Client: The target is the bacterial ribosome-associated toxin RatA: MTEIHRSAQVPYGAAQMYALVTDVASYPQFLPWCDNVEVLQESDAEVQARVSLAVGKLHQHFTTRNRLQPYDSVVMELVEGPFKHLTGFWKFQPLDAGCHVSLDMRFEFKNTLTRLALGGPFNKFANTLMDAFIQRAHDMYG

The starting antibody Fv is: VH: QVQLVQSGAEVKKPGASVKVSCKAFGYTFTRYLIHWVRQAPGQGLEWVGWIFPSTGTTRYAQKFQGRVTMTRDTSISTAYMELSRLRSDDTAVYYCARRPSLRHLFFISWGQGTMVTVSS VL: DIQMTQSPSSVSASVGDRVTIACQASQYIYKALNWYQQRPGKAPQLLIYAASTLQSGVPSRFSGSGSGTDFTLTINSLQPEDFATYYCQQGGVAPFTFGGGTKLEIK

Predicted structure:
């Protein structure tokens, strides 16, 4: 089980940061290893999406269900993919100026072969998510 | 196409309560937030809060905390805003409104407005 | 709360004129700024979002600019149907506050 915990204080509002994280269709524009996102369902209650990653010759996809608490949090759960376990939790806490954004992720691959093939690339992807969203926020709002 | 239809005008005395309704058409009511915005005569717009019909979860502007209650009835696709302990400066048109989704930061669909007059 | 200050509070102009309306936020809101048009007796209608993006169906004579705290709505070649009140609004931080409005009067 791999666990990732990242947080940052940003000058942008909680609704602005929430909007960036929930706009999964835009992920290929700024997440370098993300080559496609197919939105399967979208409402104020949830976003279900198939995320495609490409690192060199390796192509892999997974499908997530993201349960939404309006402007507050996002709970990401695995629907389908090379994981035995995958969960994520985004939290957006308003501050007097800006917000405090946190991401908690936990994952485990289905088997040793999958871990050896995907572990390095996915670890790098997961560890860079917060930085990528902060940079995206600077590009869109700054 | 999204349509929000509100209840009719109301006249109230100071100290009373008012409950305004907003019936949704043209979409799945439980999937999207309903926001409430008011406008005093000759004045600007003021955000009151939102309700999420799926869960009943609410968020209110601090100014209204303790006096406003937002509810819904999912069986008739209707949201409600109740404002208690009315005073003359609560006289306003009350709108319900919807964003296209949580990832959009603007209101696209508005109810026609409900005039609430508070006078002695 | 973020205060949104509009100026002027009213303006009189002739058909064909160029009109500029200013909106200032008390804190940096970057591009989380919307403009609405409200005709008498009607609900507000979205004109511009994200500071400068025109909503579908809005005439190209409307434009928005600015970032951070200072924003401008411009109407080029004013038309009779542009008689209305205009509001800016920040959409990034609850409470989602509006400016005080600018009433545009056409002779």
């Amino acid at each position: 089980m791999t666990e990732i915990h990242r947080s940052a204080q940003v000058p942008y509002g909680a609704a602005q940061m929430y909007a960036l994280v929930t706009d999964v269709a835009s992920y290929p524009q700024f997440l370098p290893w993300c080559d496609n996102v197919e939105v399967l369902q979208e409402s104020d209650a949830e976003v279900q999406a198939r995320v495609s990653l490409a690192v060199g010759k390796l192509h892999q996809h997974f499908t997530t269900r993201n349960r939404l608490q309006p402007y507050d949090s996002v709970v990401m759960e695995l629907v389908e993919g090379p994981f035995k376990h995958l969960t994520g939790f985004w939290k957006f806490q308003p501050l007097d100026a800006g917000c405090h954004v946190s991401l908690d992720m936990r994952f485990e691959f289905k088997n040793t072969l999958t871990r050896l093939a995907l572990g390095g690339p996915f670890n790098k992807f997961a560890n860079t998510l917060m930085d990528a969203f902060i940079q995206r926020a600077h590009d869109m709002y700054g | 196409q999204v349509q929000l239809v509100q209840s009719g005008a109301e006249v109230k005395k100071p100290g009373a309560s008012v409950k305004v309704s907003c019936k949704a058409f043209g979409y799945t009511f439980t999937r999207y937030l309903i926001h409430w915005v008011r406008q005093a005569p000759g004045q600007g717009l003021e955000w009151v809060g939102w309700i999420f019909p799926s869960t009943g979860t609410t968020r209110y502007a601090q100014k209204f905390q303790g006096r406003v209650t937002m509810t819904r009835d999912t069986s008739i696709s209707t949201a409600y805003m109740e404002l208690s302990r009315l005073r003359s400066d609560d006289t306003a048109v009350y709108y319900c409104a919807r964003r296209p989704s949580l990832r959009h930061l603007f209101f696209i669909s508005w109810g026609q407005g409900t005039m609430v007059t508070v006078s002695s | 709360d973020i205060q949104m200050t509009q100026s002027p509070s009213s303006v009189s102009a002739s058909v064909g004129d160029r009109v500029t309306i200013a909106c200032q936020a008390s804190q940096y809101i970057y591009k989380a700024l919307n403009w609405y048009q409200q005709r008498p007796g009607k609900a507000p209608q979205l004109l511009i979002y994200a500071a400068s993006t025109l909503q579908s169906g809005v005439p190209s004579r409307f434009s928005g600019s600015g970032s951070g705290t200072d924003f401008t709505l411009t109407i080029n070649s004013l038309q009779p149907e542009d008689f209305a009140t205009y509001y800016c609004q920040q959409g990034g931080v609850a409470p989602f506050t509006f400016g005080g409005g600018t009433k545009l009067e056409i002779k």

Consultant: Every structure here is predicted, and every outcome is computed from those structures rather than measured.

Client: Let's number each chain sequentially, with H: for heavy, L: for light and no prefix for the target. What does L:G92F in CDR-L3 do?

Consultant: It scores far below the start, which remains the reference. The glycine's backbone hydrogen-bonds to that of A15, whereas the mutant cannot be placed reliably. Such a close approach probably leaves little room for a ring.

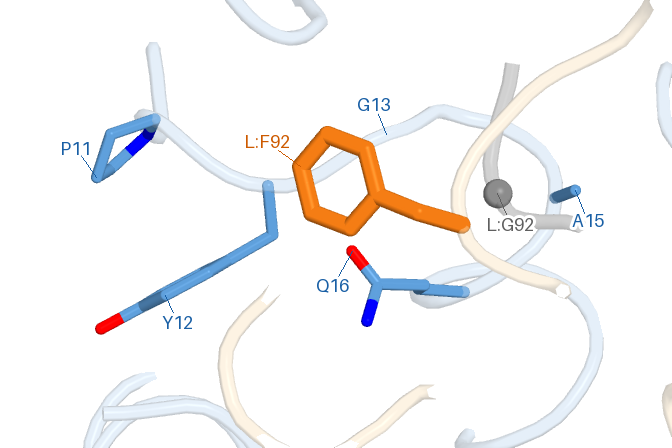
L:G92F beside Y12, G13, A15 and Q16, with the old side chain gray, the new one orange and target residues blue. Here and below, any dashes link polar atoms that lie close in one sampled model; only those that persist from model to model count as bonds in the text.

Client: And H:F52L in CDR-H2?

Consultant: That is a large predicted gain, and it becomes the reference. Leucine touches D44, A45 and P70, just as phenylalanine does. Elsewhere, H:Y32 loses S43, but H:L33 settles against D44, and L:Q27 and L:G92 gain hydrogen bonds to the backbones of D96 and A14, respectively. The smaller hydrophobic side chain may let both chains seat better.

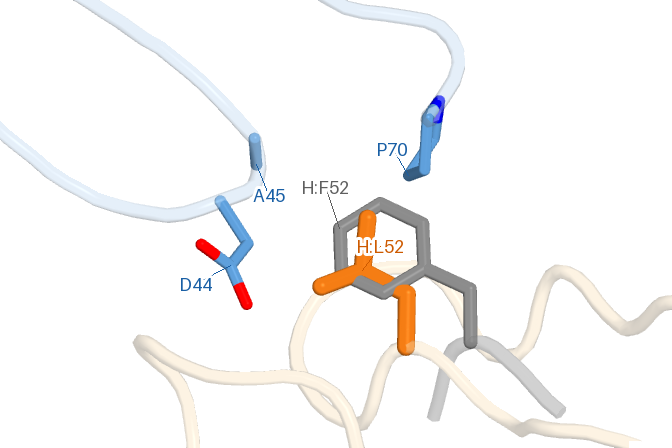
H:F52L with D44, A45 and P70.

Client: How does H:L33I in CDR-H1 fare?

Consultant: It scores far below the reference. Leucine rests against D44, P70 and Y71, and its backbone hydrogen-bonds to D44. With isoleucine, no dependable binding mode emerges. The two are equal in size, so shape seems to matter here.

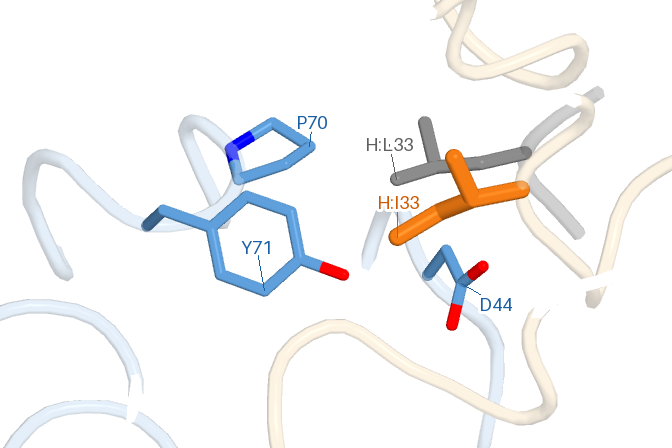
H:L33I laid onto the reference pose, with D44, P70 and Y71.

Client: What about H:Y32P, next door?

Consultant: The predicted loss is large. Tyrosine leans on D44, while proline makes no lasting contact and the antibody sits differently. Proline removes the aromatic ring and constrains the backbone, which may distort the loop that holds D44.

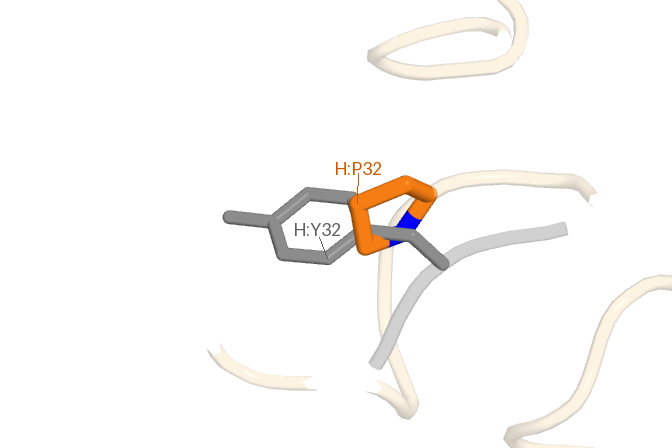
H:Y32P with the old binder laid onto the new pose and no target residue near enough to draw.

Client: And H:L33W?

Consultant: This mutant falls far below the reference. In place of leucine's fit against D44, P70 and Y71, there is only an uncertain placement. Tryptophan is plausibly too bulky for that space.

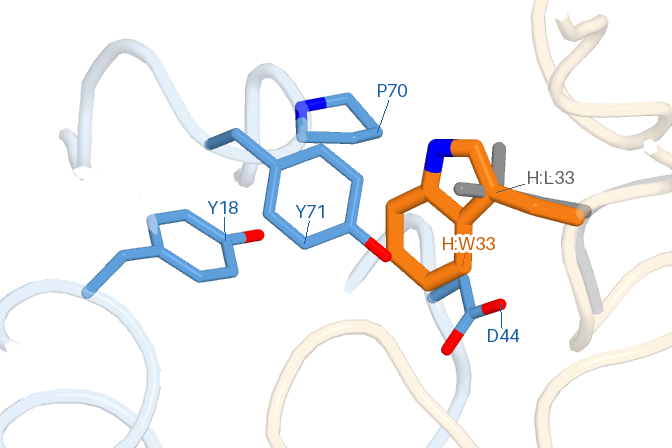
H:L33W laid onto the reference pose, with Y18, D44, P70 and Y71.

Client: What happens with H:L52R/L:Q27Y, in CDR-H2 and CDR-L1?

Consultant: It brings a large predicted loss. Arginine puts a long, charged side chain where leucine meets D44, A45 and P70, and tyrosine replaces the glutamine that bonds to D96's backbone. Either could be disruptive, but the modelled complex is too uncertain to show new contacts.

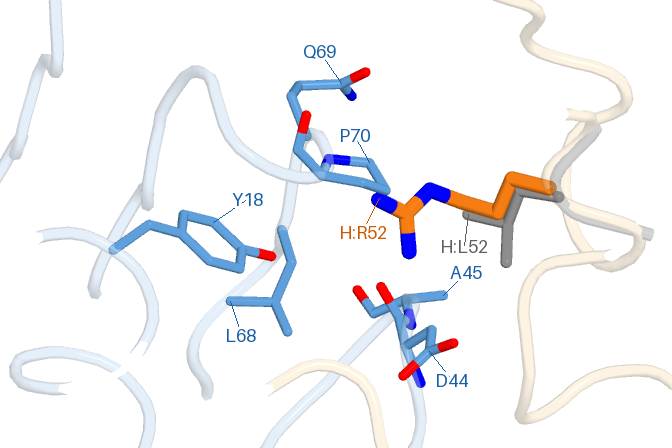
H:L52R laid onto the reference pose, near D44, A45, L68 and P70.

Client: How about H:R31D in CDR-H1, combined as H:R31D/L:G92F?

Consultant: The pair scores below the reference. Aspartate keeps the S43 contact and backbone bond with D44, but loses arginine's hydrogen bond to E42's backbone and brings negative charge to an acidic patch. Phenylalanine touches Y12, G13, Q16 and G98, keeping the backbone bond with A15 but not A14. L:K31 also loses Y141. Either mutation could be responsible.

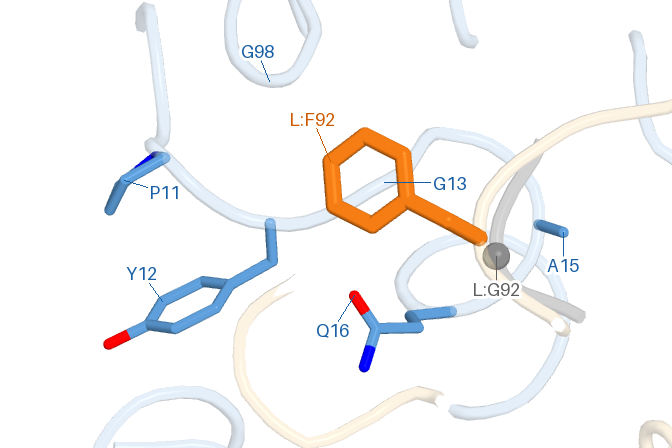
L:G92F among Y12, G13, A15, Q16 and G98.

Client: What does H:L33N give?

Consultant: A large predicted loss, with no trustworthy placement. Asparagine is roughly leucine's shape but polar, so it probably suits the rings of P70 and Y71 poorly.

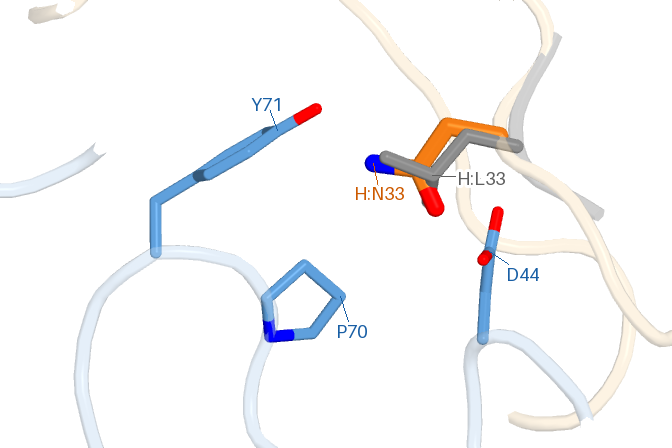
H:L33N laid onto the reference pose, with D44, P70 and Y71.

Client: And H:S101M/L:F96A, in the CDR3 loops?

Consultant: It lands far below the reference. The serine only grazes D44, while the phenylalanine lies against A15 and Y71. The mutant's contacts cannot be read with confidence. Alanine may leave a hollow, methionine may crowd the interface, or both.

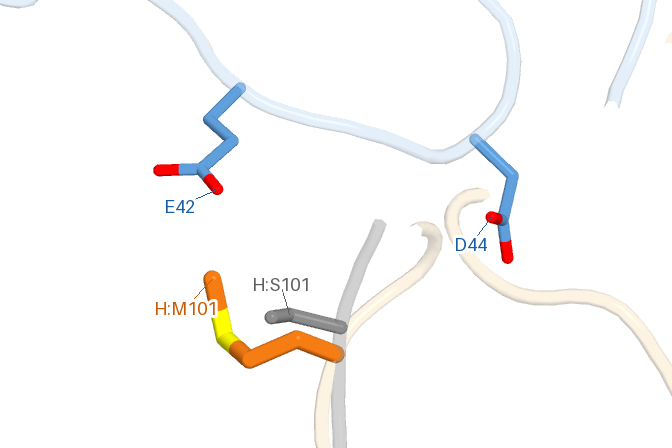
H:S101M beside E42 and D44.

Client: How does H:S54G/H:L102V do, in CDR-H2 and CDR-H3?

Consultant: It scores above the reference and takes its place. Glycine gives up serine's faint contact with A45. Valine keeps leucine's contacts with Y18 and D44, and adds P70, Y71 and a backbone hydrogen bond to D44, while H:R103 reaches T22. The shorter side chain may let the loop nestle closer, though this pair cannot show which mutation helps.

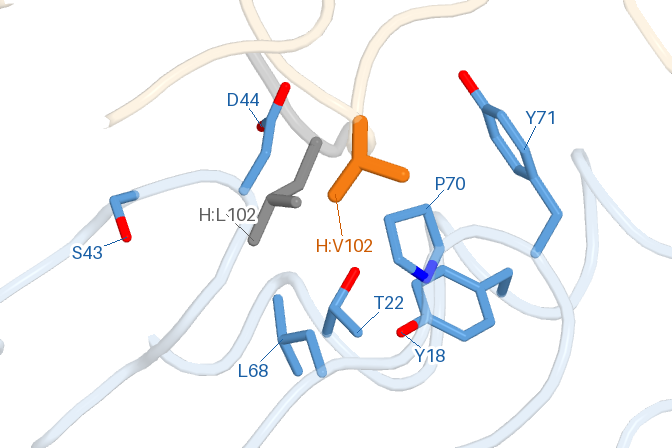
H:L102V among Y18, D44, P70 and Y71.

Client: What about H:R31G/H:R59H, in CDR-H1 and CDR-H2?

Consultant: This is a predicted gain, so both mutations enter the reference. Glycine drops arginine's contacts with E42 and S43 but retains the backbone bond with D44. Its neighbour H:Y32 takes over, bonding to E42's backbone and touching S43. Histidine loses the other arginine's marginal contacts with P70 and D72. Extra room for H:Y32 could explain the gain, but neither mutation is isolated.

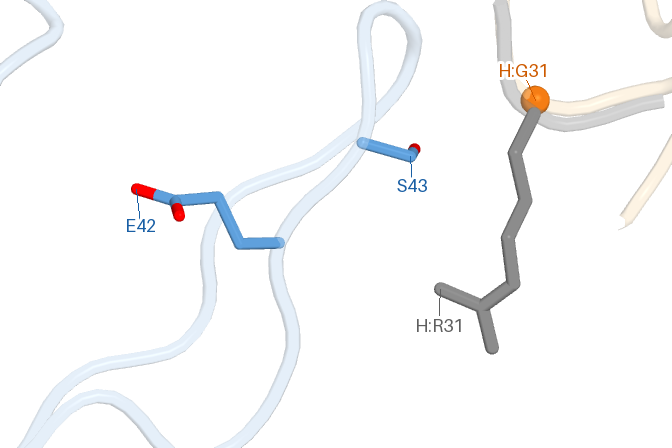
H:R31G beside E42 and S43.

Client: And H:G31D/H:V102L?

Consultant: It scores below the new reference. Leucine makes the same contacts as valine. Aspartate keeps the backbone bond with D44 and touches S43, but H:Y32 loses E42 and S43, and H:R103 no longer rests against E42. Both mutants carrying H:D31 lose ground, which fits repulsion from the acidic patch, although each has another mutation.

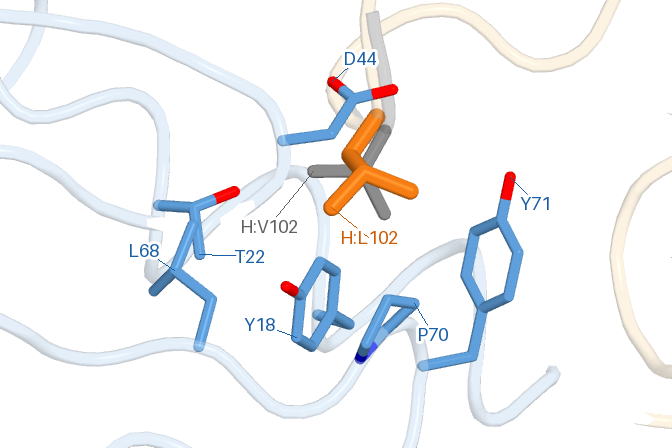
H:V102L among Y18, D44, P70 and Y71.

Client: What comes of H:R103H/L:G92I, in the CDR3 loops?

Consultant: There is a large predicted loss. Histidine touches A19, T22 and D23, but lacks arginine's salt bridge with E42 and hydrogen bond to S43's backbone, probably because it is shorter and mostly neutral. Isoleucine merely touches Q16, losing glycine's backbone bonds with A14, A15 and Q16. L:Y30 gains a bond to P11's backbone, but L:Q27 loses D96 and L:F96 loses A15. Both mutations may contribute.

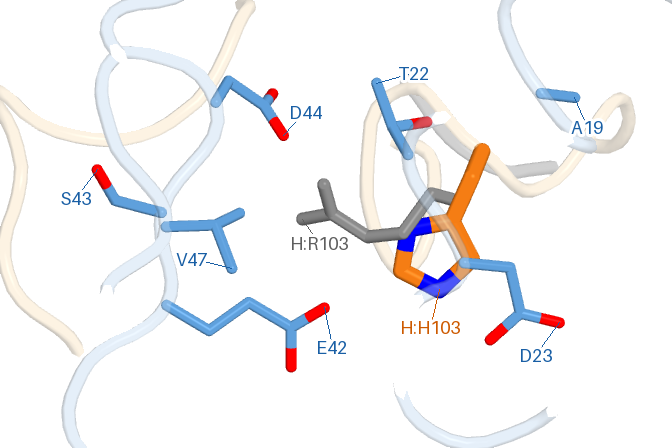
H:R103H near A19, T22, D23, E42 and S43.

Client: And H:V102N/L:K31F, in CDR-H3 and CDR-L1?

Consultant: That mutant scores far below the reference. Asparagine adds hydrogen bonds to Y18 and D44's backbone but loses valine's P70 contact. Phenylalanine lies against Y141, which lysine only brushes. Meanwhile H:R103 loses its bond to S43, L:G92 its bond to A14, and L:F96 its contact with A15. The new hydrogen bonds may not repay the cost of stripping water from an amide in a partly hydrophobic site, though L:K31F could also be at fault.

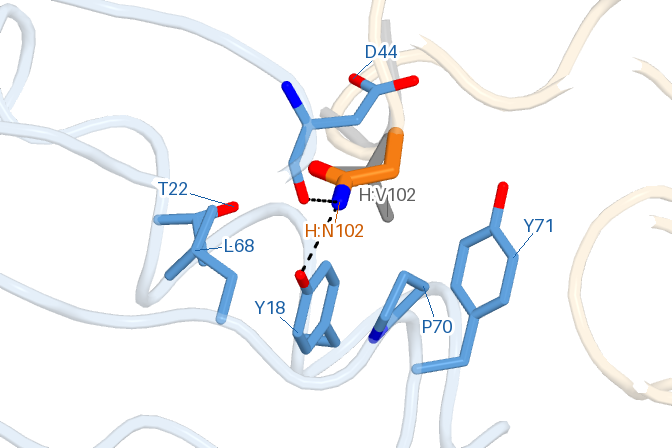
H:V102N among Y18, D44, P70 and Y71.

Client: How does H:I108L/L:Y30S compare, in the same loops?

Consultant: It scores about level, and the reference stays. Neither residue at H:108 engages the target consistently. Serine keeps tyrosine's contacts with Y12 and Y141, loses P11 and hydrogen-bonds to Q16. L:Y28 picks up P11 and Y12, and L:V93 reaches P94, which may compensate for the missing ring.

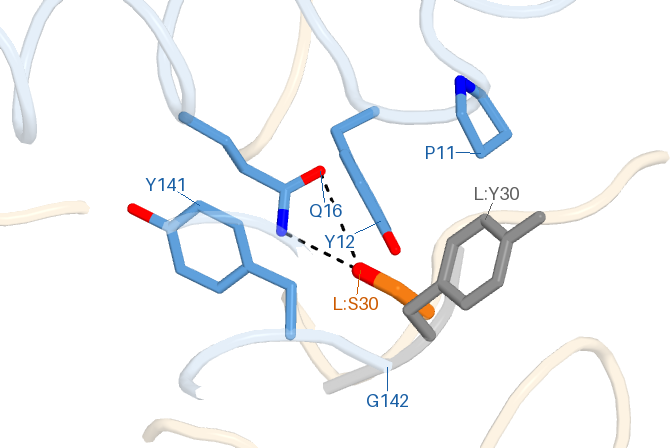
L:Y30S with P11, Y12, Q16 and Y141.

Client: What about L:Y30G/L:G92Y?

Consultant: The result is a large predicted loss. Glycine at L:30 gives up P11, Y12 and Y141. The new tyrosine at L:92 touches Y12, G13 and G98 and hydrogen-bonds to the backbones of P11 and G98. Its own backbone still bonds with A14 and A15, but no longer Q16. L:Y28 gains P11 and L:V93 gains P94, yet the additions apparently fail to offset the lost contacts or the extra bulk.

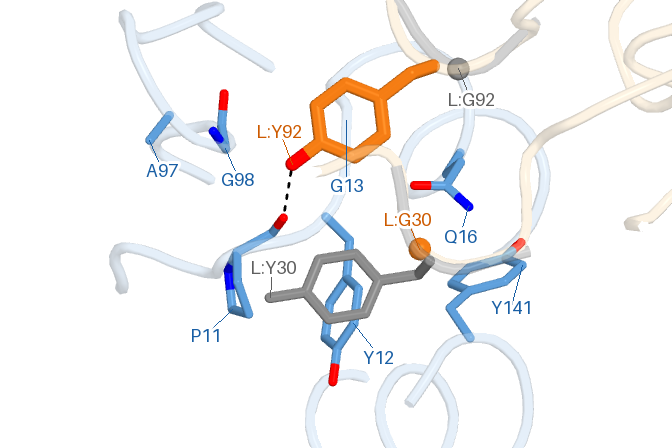
L:Y30G/L:G92Y among P11, Y12, G13, Q16, G98 and Y141.

Client: Which design comes out best overall?

Consultant: The one carrying H:R31G/H:F52L/H:S54G/H:R59H/H:L102V, with the light chain unchanged. It scores far above the start, and its interface is predicted with confidence: VH: QVQLVQSGAEVKKPGASVKVSCKAFGYTFTGYLIHWVRQAPGQGLEWVGWILPGTGTTHYAQKFQGRVTMTRDTSISTAYMELSRLRSDDTAVYYCARRPSVRHLFFISWGQGTMVTVSS VL: DIQMTQSPSSVSASVGDRVTIACQASQYIYKALNWYQQRPGKAPQLLIYAASTLQSGVPSRFSGSGSGTDFTLTINSLQPEDFATYYCQQGGVAPFTFGGGTKLEIK

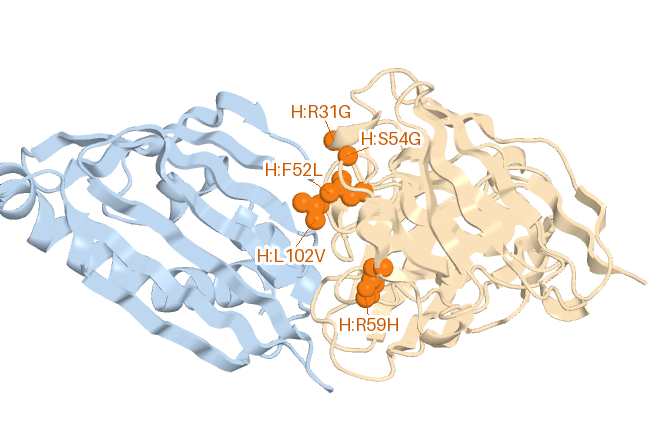
The whole final complex, with the target pale blue, the binder pale orange and side chains that differ from the start as orange spheres.

Client: So what does this target want from a binder?

Consultant: Around D44, P70 and Y71, the predictions favor modestly sized hydrophobic side chains: leucine at H:33 and H:52, and valine at H:102. Only H:F52L shows a gain in isolation. H:W50 and L:F96 add aromatic contacts, H:R99 hydrogen-bonds to Y71, and the backbones of H:31, H:33 and H:102 hold D44. Beside E42, the favored combination is glycine at H:31, tyrosine at H:32 and a salt-bridging arginine at H:103.

Along A14 to Q16, the predictions favor glycine at L:92 for backbone hydrogen bonding, with H:L105 and L:A32 touching the same stretch. L:Q27 bonds to D96's backbone, and L:30 appears to accept tyrosine or serine against Y12 and Y141.

They argue against isoleucine, tryptophan or asparagine at H:33, proline at H:32 and bulk at L:92. With less certainty, since the mutations come in pairs, they also disfavor aspartate at H:31, arginine at H:52, asparagine at H:102, and giving up H:R103 or L:F96.